# Nanobody mutations against a Lactococcus ArsR family regulator

The target is an ArsR family transcriptional regulator from Lactococcus.

Target sequence: MITIYYRNSCLSSRKAINWLNDHHIPYRKCSIDCVSSEDLSYMLRLTENGIDDIVKSTKRCTEDLYRKILRLQQMHFNEAVVYLSENAELLQTPLIVDHNKFLVGYHSENIRQFAPRYYRMSSIFLHQYKRQN

Starting nanobody, numbered sequentially along the chain: EVQLVESGGGLVKPGGSLRLSCAASGFTISSYVTAWFRQAPGKEREFVSAITRDGSTEYADSVKGRFTISRDNAKNSLYLQMNSLRAEDTAVYYCARSNLTFSVSDPEVFDYWGQGTLVTVSS

Predicted starting complex, target first:
Amino acid sequence: MITIYYRNSCLSSRKAINWLNDHHIPYRKCSIDCVSSEDLSYMLRLTENGIDDIVKSTKRCTEDLYRKILRLQQMHFNEAVVYLSENAELLQTPLIVDHNKFLVGYHSENIRQFAPRYYRMSSIFLHQYKRQN
Amino acid sequence: EVQLVESGGGLVKPGGSLRLSCAASGFTISSYVTAWFRQAPGKEREFVSAITRDGSTEYADSVKGRFTISRDNAKNSLYLQMNSLRAEDTAVYYCARSNLTFSVSDPEVFDYWGQGTLVTVSS
Repeated sequence: MITIYYRNSCLSSRKAINWLNDHHIPYRKCSIDCVSSEDLSYMLRLTENGIDDIVKSTKRCTEDLYRKILRLQQMHFNEAVVYLSENAELLQTPLIVDHNKFLVGYHSENIRQFAPRYYRMSSIFLHQYKRQN
Repeated sequence: EVQLVESGGGLVKPGGSLRLSCAASGFTISSYVTAWFRQAPGKEREFVSAITRDGSTEYADSVKGRFTISRDNAKNSLYLQMNSLRAEDTAVYYCARSNLTFSVSDPEVFDYWGQGTLVTVSS
């Protein structure tokens, strides 16, 4: 089951959720504030660059957020993962995971990895869909 | 201590049914992701089905529509109803637990396992 960690104020989170709904792909949604350190550790194994792939940019951030990101950069991995689970405002959203598939943010091409092969439209539905597009 | 004990395995003809049970002790079953895996002789352990903390269920494609996972929080137990059994369903079935909040098919993220129950589907 696809799980999406989201933030209500995040446009990319809404775009990803809308994409999943439009493609009739079942998913669970969870607030980013509820992410556990165990969940983050698993997702980080799927990243290319580790923690840097899931943490917000320091551009146009508050002074408080900037200080927390600098503090995070001085931590060892296990400490950093626990800190992120306690300071979810540092995390990019959405975080989208299903087994070995992972995506940070909304990317119109990369989100297609979550479209399972068996999600074929019926002949009637596919005919209607093609006429509309 | 954390324990998972499977039961309900046995010999059944193709097209038959079995219900597997997994009694959990040392933890509250609804606070974890719990899953069924199976291992046939000479094969890798494979994902069968999972149920998340919120009760969402997932199935391997090979068992969808034939198997149903459930839990009974009052009995602290996990179940697998297996219908329309086939020869390829012959395996040792394991229940397992994970600290994750979402289901995964990777056995490495499961921290506790039962000892397994044998299911044999033979004509």

All structures and outcomes here are computed, and none has been confirmed by experiment.

## Step 1: Ser105→Ala + Val109→Ile

With Ser105→Ala + Val109→Ile applied, predicted binding is reduced, so the starting design remains the parent sequence. In CDR3, Ser105 hydrogen-bonds to target His99, and Val109 rests against target Tyr42. Alanine removes a hydroxyl and isoleucine adds bulk, but the variant has no reliable binding geometry to show which matters.

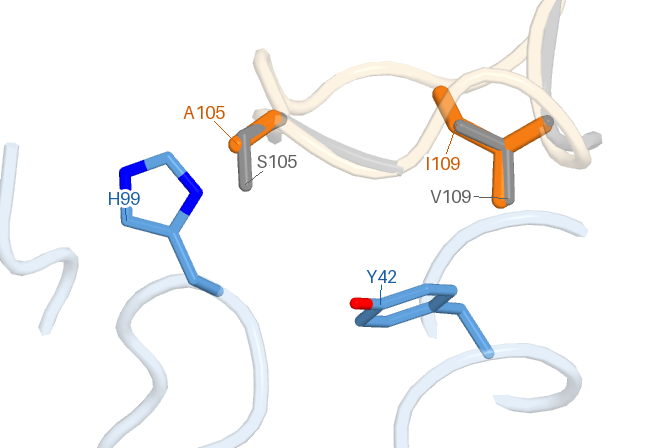
Ser105→Ala + Val109→Ile overlaid near target Tyr42 and His99, with old side chains gray, new ones orange and target residues blue. Dashes in these pictures mark polar contacts in a single prediction; a bond that most other predictions lack is treated as absent in the text.

## Step 2: Thr101→Ser

Following Thr101→Ser, the complex is predicted to be far more stable, and the variant becomes the parent sequence. This CDR3 residue keeps its hydrogen bond to target Asp39 and its backbone bonds with target Arg28 and Asp39. It loses a bond to target Tyr5 and its packing against Asp39, while binder Ser105 loses a bond to target His99. Those losses don't explain the gain; perhaps dropping the methyl group eases a tight fit.

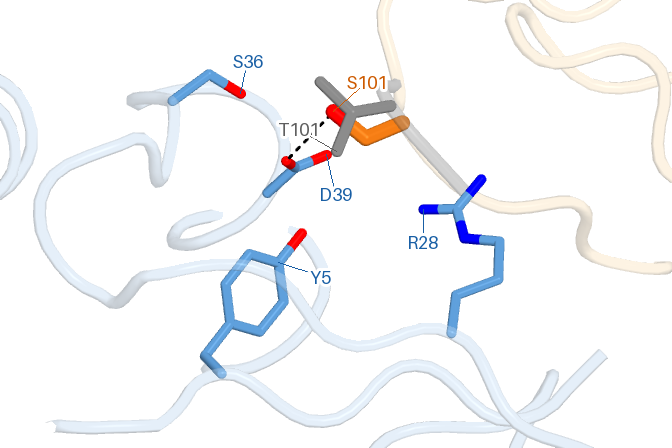
Thr101→Ser with target Tyr5, Arg28, Ser36 and Asp39.

## Step 3: Ser101→Lys + Phe102→Leu

The modelled interaction between the target and the Ser101→Lys + Phe102→Leu variant suffers badly. In the parent sequence, CDR3's Phe102 nestles among target Thr3, Tyr5, Asp39, Tyr42 and Val97. Leucine may underfill that space, and lysine may be too long to replace serine despite the nearby acid. The variant cannot be placed reliably, so both are inferences.

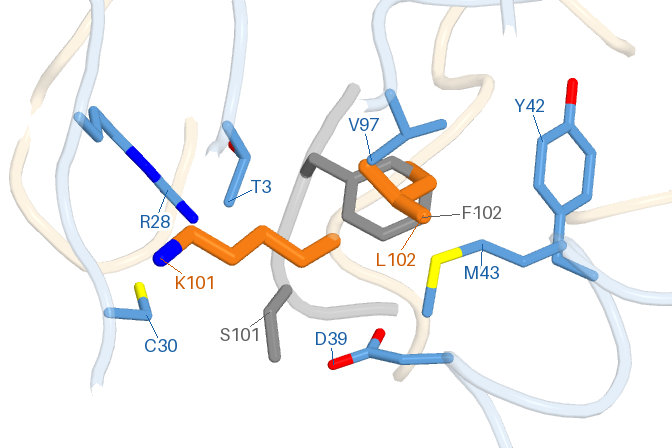
Ser101→Lys + Phe102→Leu overlaid near target Arg28, Asp39, Tyr42 and Val97.

## Step 4: Asp54→Trp

With Asp54→Trp applied, binding is expected to fall sharply. Asp54 in CDR2 forms a salt bridge with target Arg28. A bulky, neutral indole cannot supply that charge pairing, which is a likely reason no convincing complex emerges.

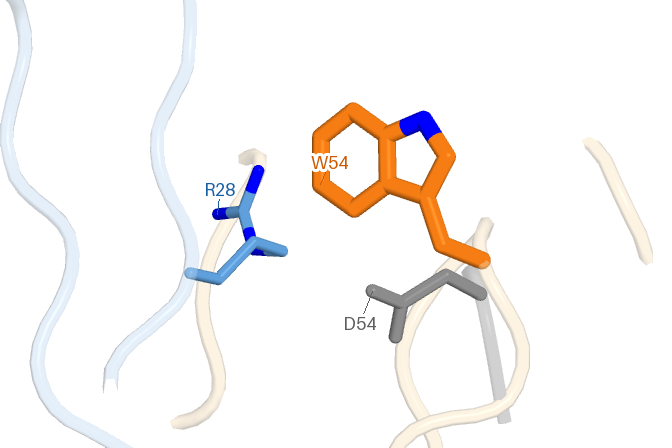
Asp54→Trp beside target Arg28.

## Step 5: Thr52→Ile

Following Thr52→Ile, the computed complex is much less stable, and its arrangement is uncertain. Thr52 in CDR2 only grazes target Arg28, which hardly explains so large an effect. Its small size or its hydroxyl may help shape the loop.

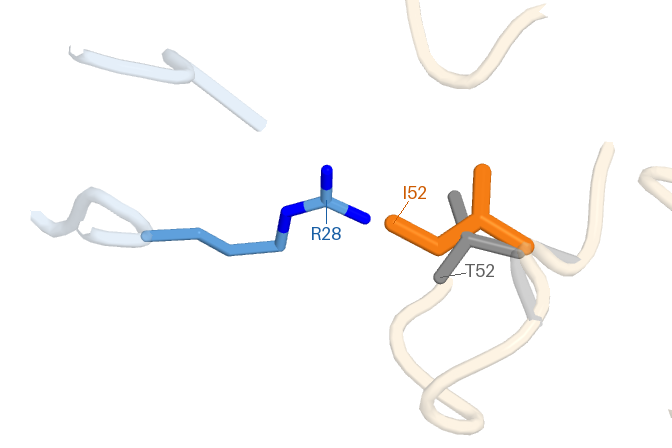
Thr52→Ile overlaid beside target Arg28.

## Step 6: Ser101→Lys + Phe102→Gln

The predicted interaction of the Ser101→Lys + Phe102→Gln variant with the target suffers heavily, leaving no dependable contacts to inspect. Glutamine would put a polar amide where the phenyl ring meets target Tyr5, Tyr42 and Val97. As in step 3, though, the lysine could be responsible.

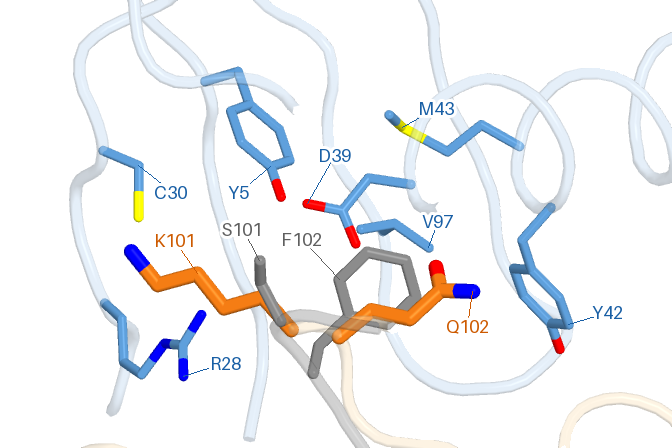
Ser101→Lys + Phe102→Gln overlaid near target Tyr5, Arg28, Asp39 and Tyr42.

## Step 7: Phe102→Trp

With Phe102→Trp applied, modelled binding is greatly reduced, and the nanobody has no clear placement. Here position 102 changes alone, and staying aromatic is not enough. The space between target Tyr5, Tyr42 and Val97 probably suits a single ring better than the larger indole.

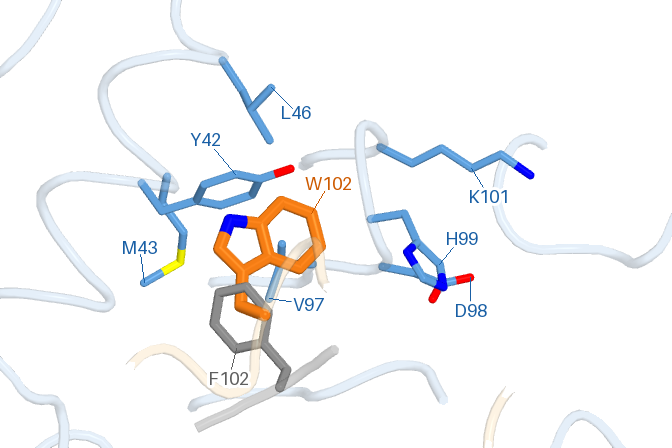
Phe102→Trp overlaid near target Tyr42, Met43, Leu46 and Val97.

## Step 8: Glu58→Asp + Glu108→Ser

Following Glu58→Asp + Glu108→Ser, the complex is predicted to be more stable, and both mutations join the parent sequence. In CDR2, Asp58 keeps the hydrogen bonds to target His99 and the backbone of target Met1, but stops packing against them. It still lies near the like-charged target Asp98. In CDR3, Ser108 trades a salt bridge with target Arg45 for a hydrogen bond.

Elsewhere in the binder, Thr52 and Ser56 settle against target Arg28, Ser105 regains its bond to target His99, and Phe102 loses contact with target Thr3. Shorter side chains may let the loops seat better, though neither mutation can take the credit alone.

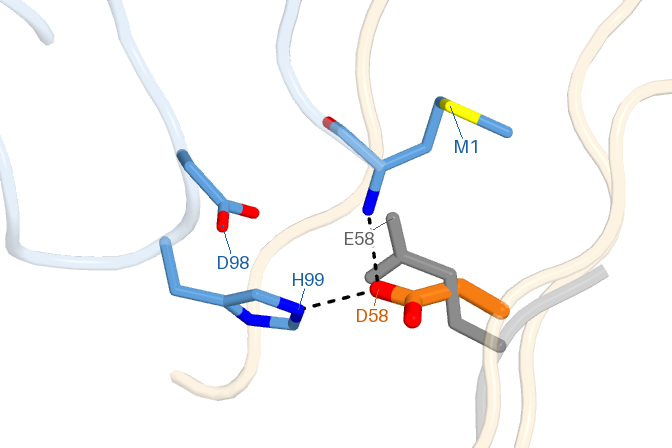
Glu58→Asp with target Met1, Asp98 and His99.

## Step 9: Asn99→Asp + Ser103→Leu

The computed interaction between the target and the Asn99→Asp + Ser103→Leu variant suffers severely. In the binder's CDR3, Asn99 lies against target Glu38, while Ser103 only brushes target His99. Repulsion between the new aspartate and Glu38 is plausible, but the variant's geometry is unresolved and leucine may contribute.

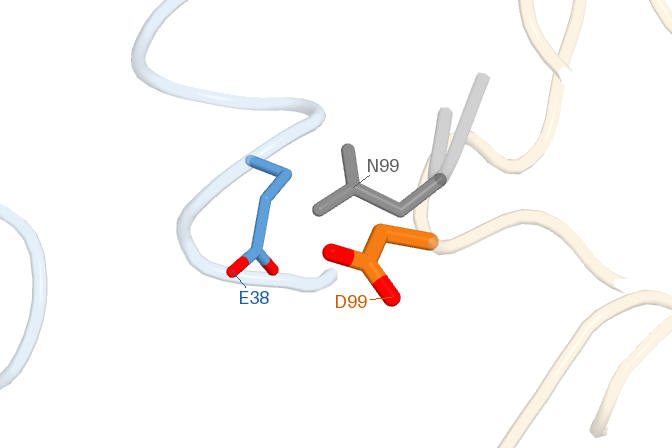
Asn99→Asp beside target Glu38.

## Step 10: Phe102→Asp + Ser105→Leu

With Phe102→Asp + Ser105→Leu applied, predicted binding drops steeply, and no trustworthy arrangement appears. Aspartate would replace the ring's packing with a negative charge near target Asp39. Leucine, meanwhile, lacks the hydroxyl that serine offers target His99.

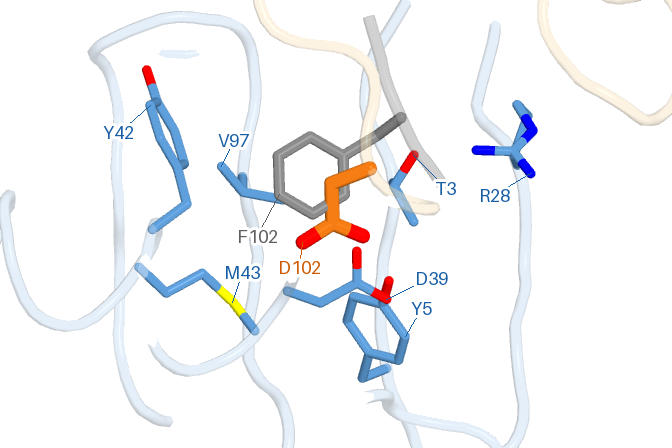
Phe102→Asp overlaid near target Tyr5, Asp39, Tyr42 and Val97.

## Step 11: Ser101→Phe

Following Ser101→Phe, the modelled complex is far less stable and poorly defined. In the current parent sequence, Ser101 hydrogen-bonds to both target Tyr5 and Asp39, alongside its backbone bonds. Phenylalanine has no hydroxyl and probably crowds a site where even threonine fares worse than serine.

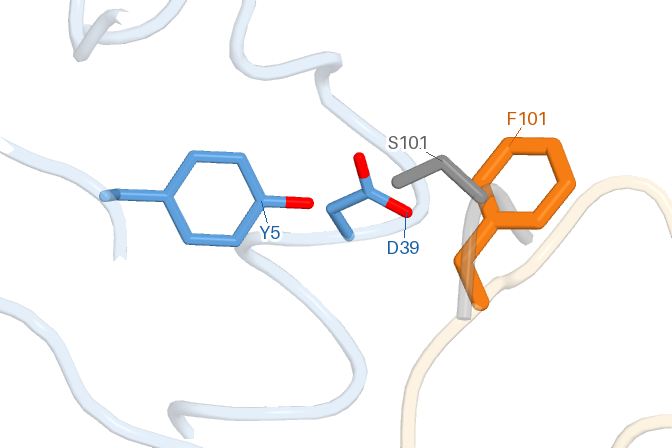
Ser101→Phe overlaid near target Tyr5 and Asp39.

## Step 12: Asp58→Asn + Phe102→Leu

The interaction of the Asp58→Asn + Phe102→Leu variant with the target is expected to suffer greatly. Asparagine should ease repulsion from target Asp98, but could disturb the bonds to target Met1 and His99. Leucine gives up the aromatic surface against target Tyr42. The variant's placement is uncertain, and the two effects cannot be separated.

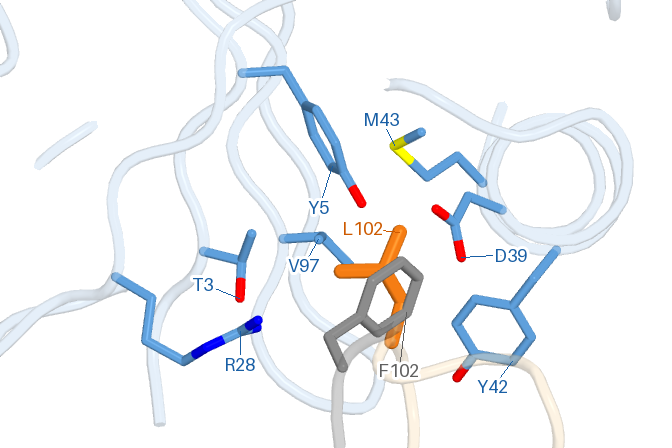
Phe102→Leu overlaid near target Tyr5, Tyr42, Met43 and Val97.

## Step 13: Asp58→Thr

With Asp58→Thr applied, computed binding is much weaker, with no well-defined complex. Removing the charge near target Asp98 is therefore no automatic gain. Threonine probably cannot reproduce the hydrogen bonds that both aspartate and glutamate make to target Met1 and His99.

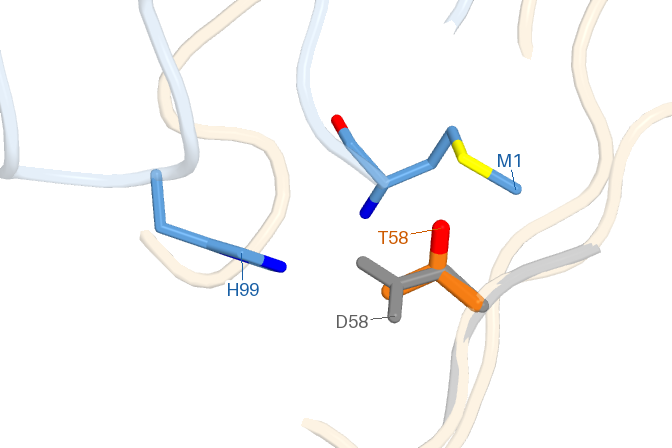
Asp58→Thr overlaid near target Met1 and His99.

## Step 14: Thr52→His + Ser101→Arg

Following Thr52→His + Ser101→Arg, the predicted complex is far less stable. Both original residues meet target Arg28, Thr52 through packing and Ser101 through a backbone hydrogen bond. Larger replacements could crowd it, and arginine could repel it, though no reliable structure shows this.

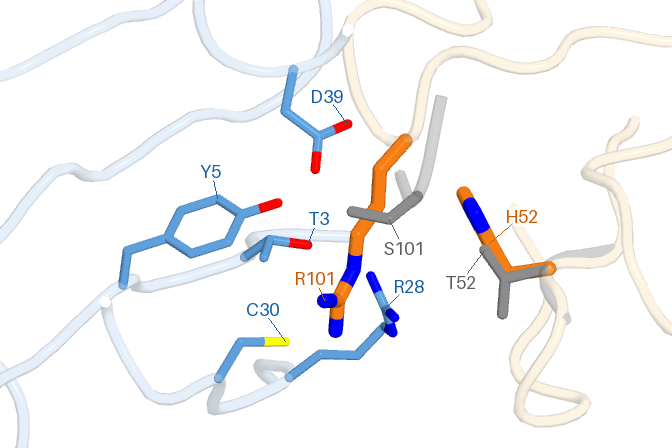
Thr52→His + Ser101→Arg overlaid near target Tyr5, Arg28 and Asp39.

## Step 15: Ser56→Asp + Ser101→Tyr

The modelled interaction between the target and the Ser56→Asp + Ser101→Tyr variant suffers badly, and its contacts are uncertain. Ser56 in CDR2 leans on target Arg28, so an acid looks reasonable there. Any benefit may be masked by forcing tyrosine into serine's place beside target Tyr5 and Asp39.

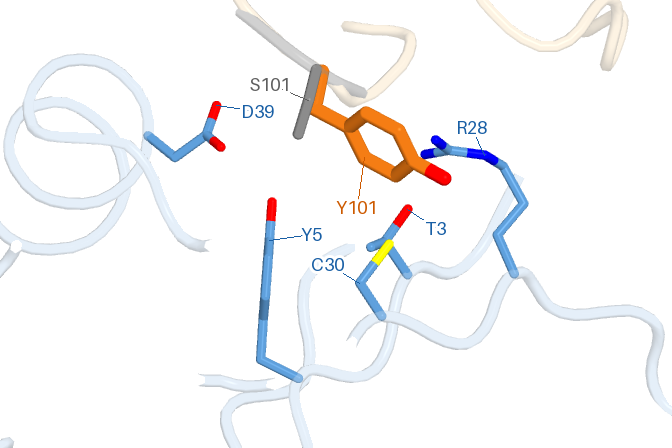
Ser101→Tyr overlaid near target Tyr5, Arg28 and Asp39.

## Step 16: Asp54→Gln + Ser101→Arg

With Asp54→Gln + Ser101→Arg applied, expected binding is greatly reduced, and no credible fit emerges. Glutamine removes the charge that pairs with target Arg28, while arginine adds bulk and positive charge nearby. Either could account for the loss.

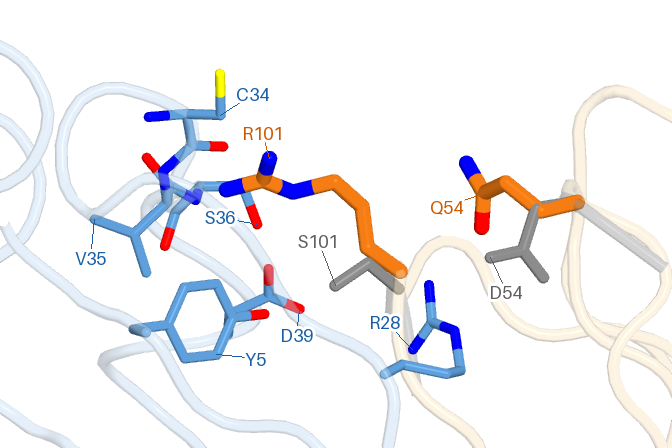
Asp54→Gln + Ser101→Arg overlaid near target Tyr5, Arg28, Ser36 and Asp39.

## Step 17: Thr52→Glu + Phe102→Trp

Following Thr52→Glu + Phe102→Trp, the computed complex is much less stable and has no settled geometry. Glutamate could in principle pair with target Arg28, but it does not rescue the tryptophan, which fares poorly alone in step 7. Its own effect remains unknown.

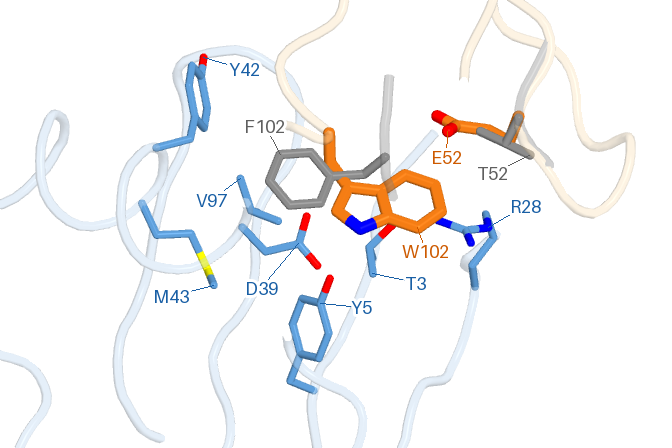
Thr52→Glu + Phe102→Trp overlaid near target Tyr5, Arg28, Tyr42 and Val97.

## Step 18: Ser103→Ile + Ser105→Asn

The predicted interaction between the target and the Ser103→Ile + Ser105→Asn variant benefits greatly, and both mutations are kept. Ile103 brushes target His99, as serine does, and now target Met1 too. Asn105 retains the backbone hydrogen bond and packing with target His99 but loses serine's additional bond.

Binder Phe102 also regains target Thr3 and reaches target Met43. The local contacts explain little, so the pair may work by seating CDR3 and its phenyl ring more snugly.

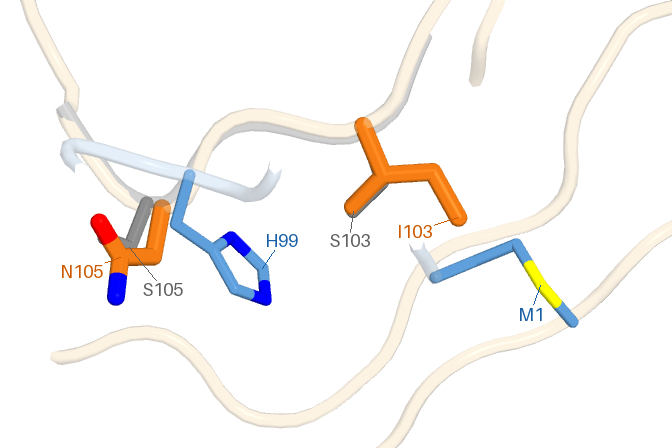
Ser103→Ile + Ser105→Asn with target Met1 and His99.

## Glu58→Asp + Thr101→Ser + Ser103→Ile + Ser105→Asn + Glu108→Ser

The best design overall combines steps 2, 8 and 18. It is predicted to bind far better than the start, with a confidently modelled interface.

Final sequence: EVQLVESGGGLVKPGGSLRLSCAASGFTISSYVTAWFRQAPGKEREFVSAITRDGSTDYADSVKGRFTISRDNAKNSLYLQMNSLRAEDTAVYYCARSNLSFIVNDPSVFDYWGQGTLVTVSS

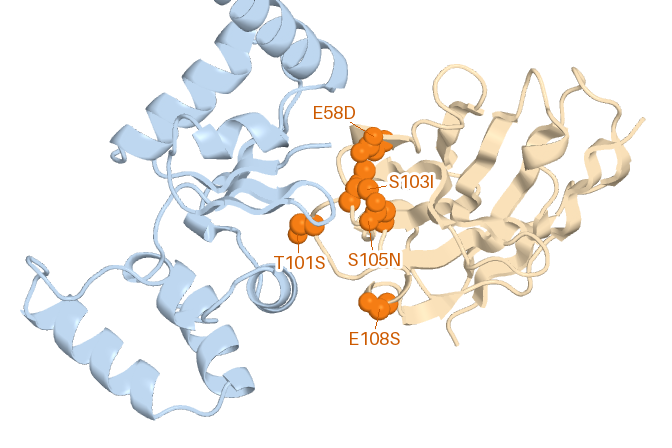
The whole final complex, with the target pale blue, the binder pale orange and side chains that differ from the start as orange spheres.

## What this target wants

In CDR3, the predictions favor a small, hydrogen-bonding serine at 101 against target Asp39, followed by phenylalanine at 102 among target Thr3, Tyr5, Tyr42, Met43 and Val97. Binder Leu100, Val104 and Val109 add hydrophobic packing around target Tyr42. Ile103 and Asn105 are favored as a pair near target His99.

In CDR2, they favor compact Thr52 and acidic Asp54 at target Arg28, plus a carboxylate at 58 for target Met1 and His99. The preferred combination pairs Asp58 with CDR3's Ser108, which bonds to target Arg45.

They argue against bulk at binder position 101, replacing Phe102 even with tryptophan, enlarging Thr52, and removing the acids at 54 or 58. These warnings are firmest for the mutations made singly, since a paired result cannot assign blame to either partner.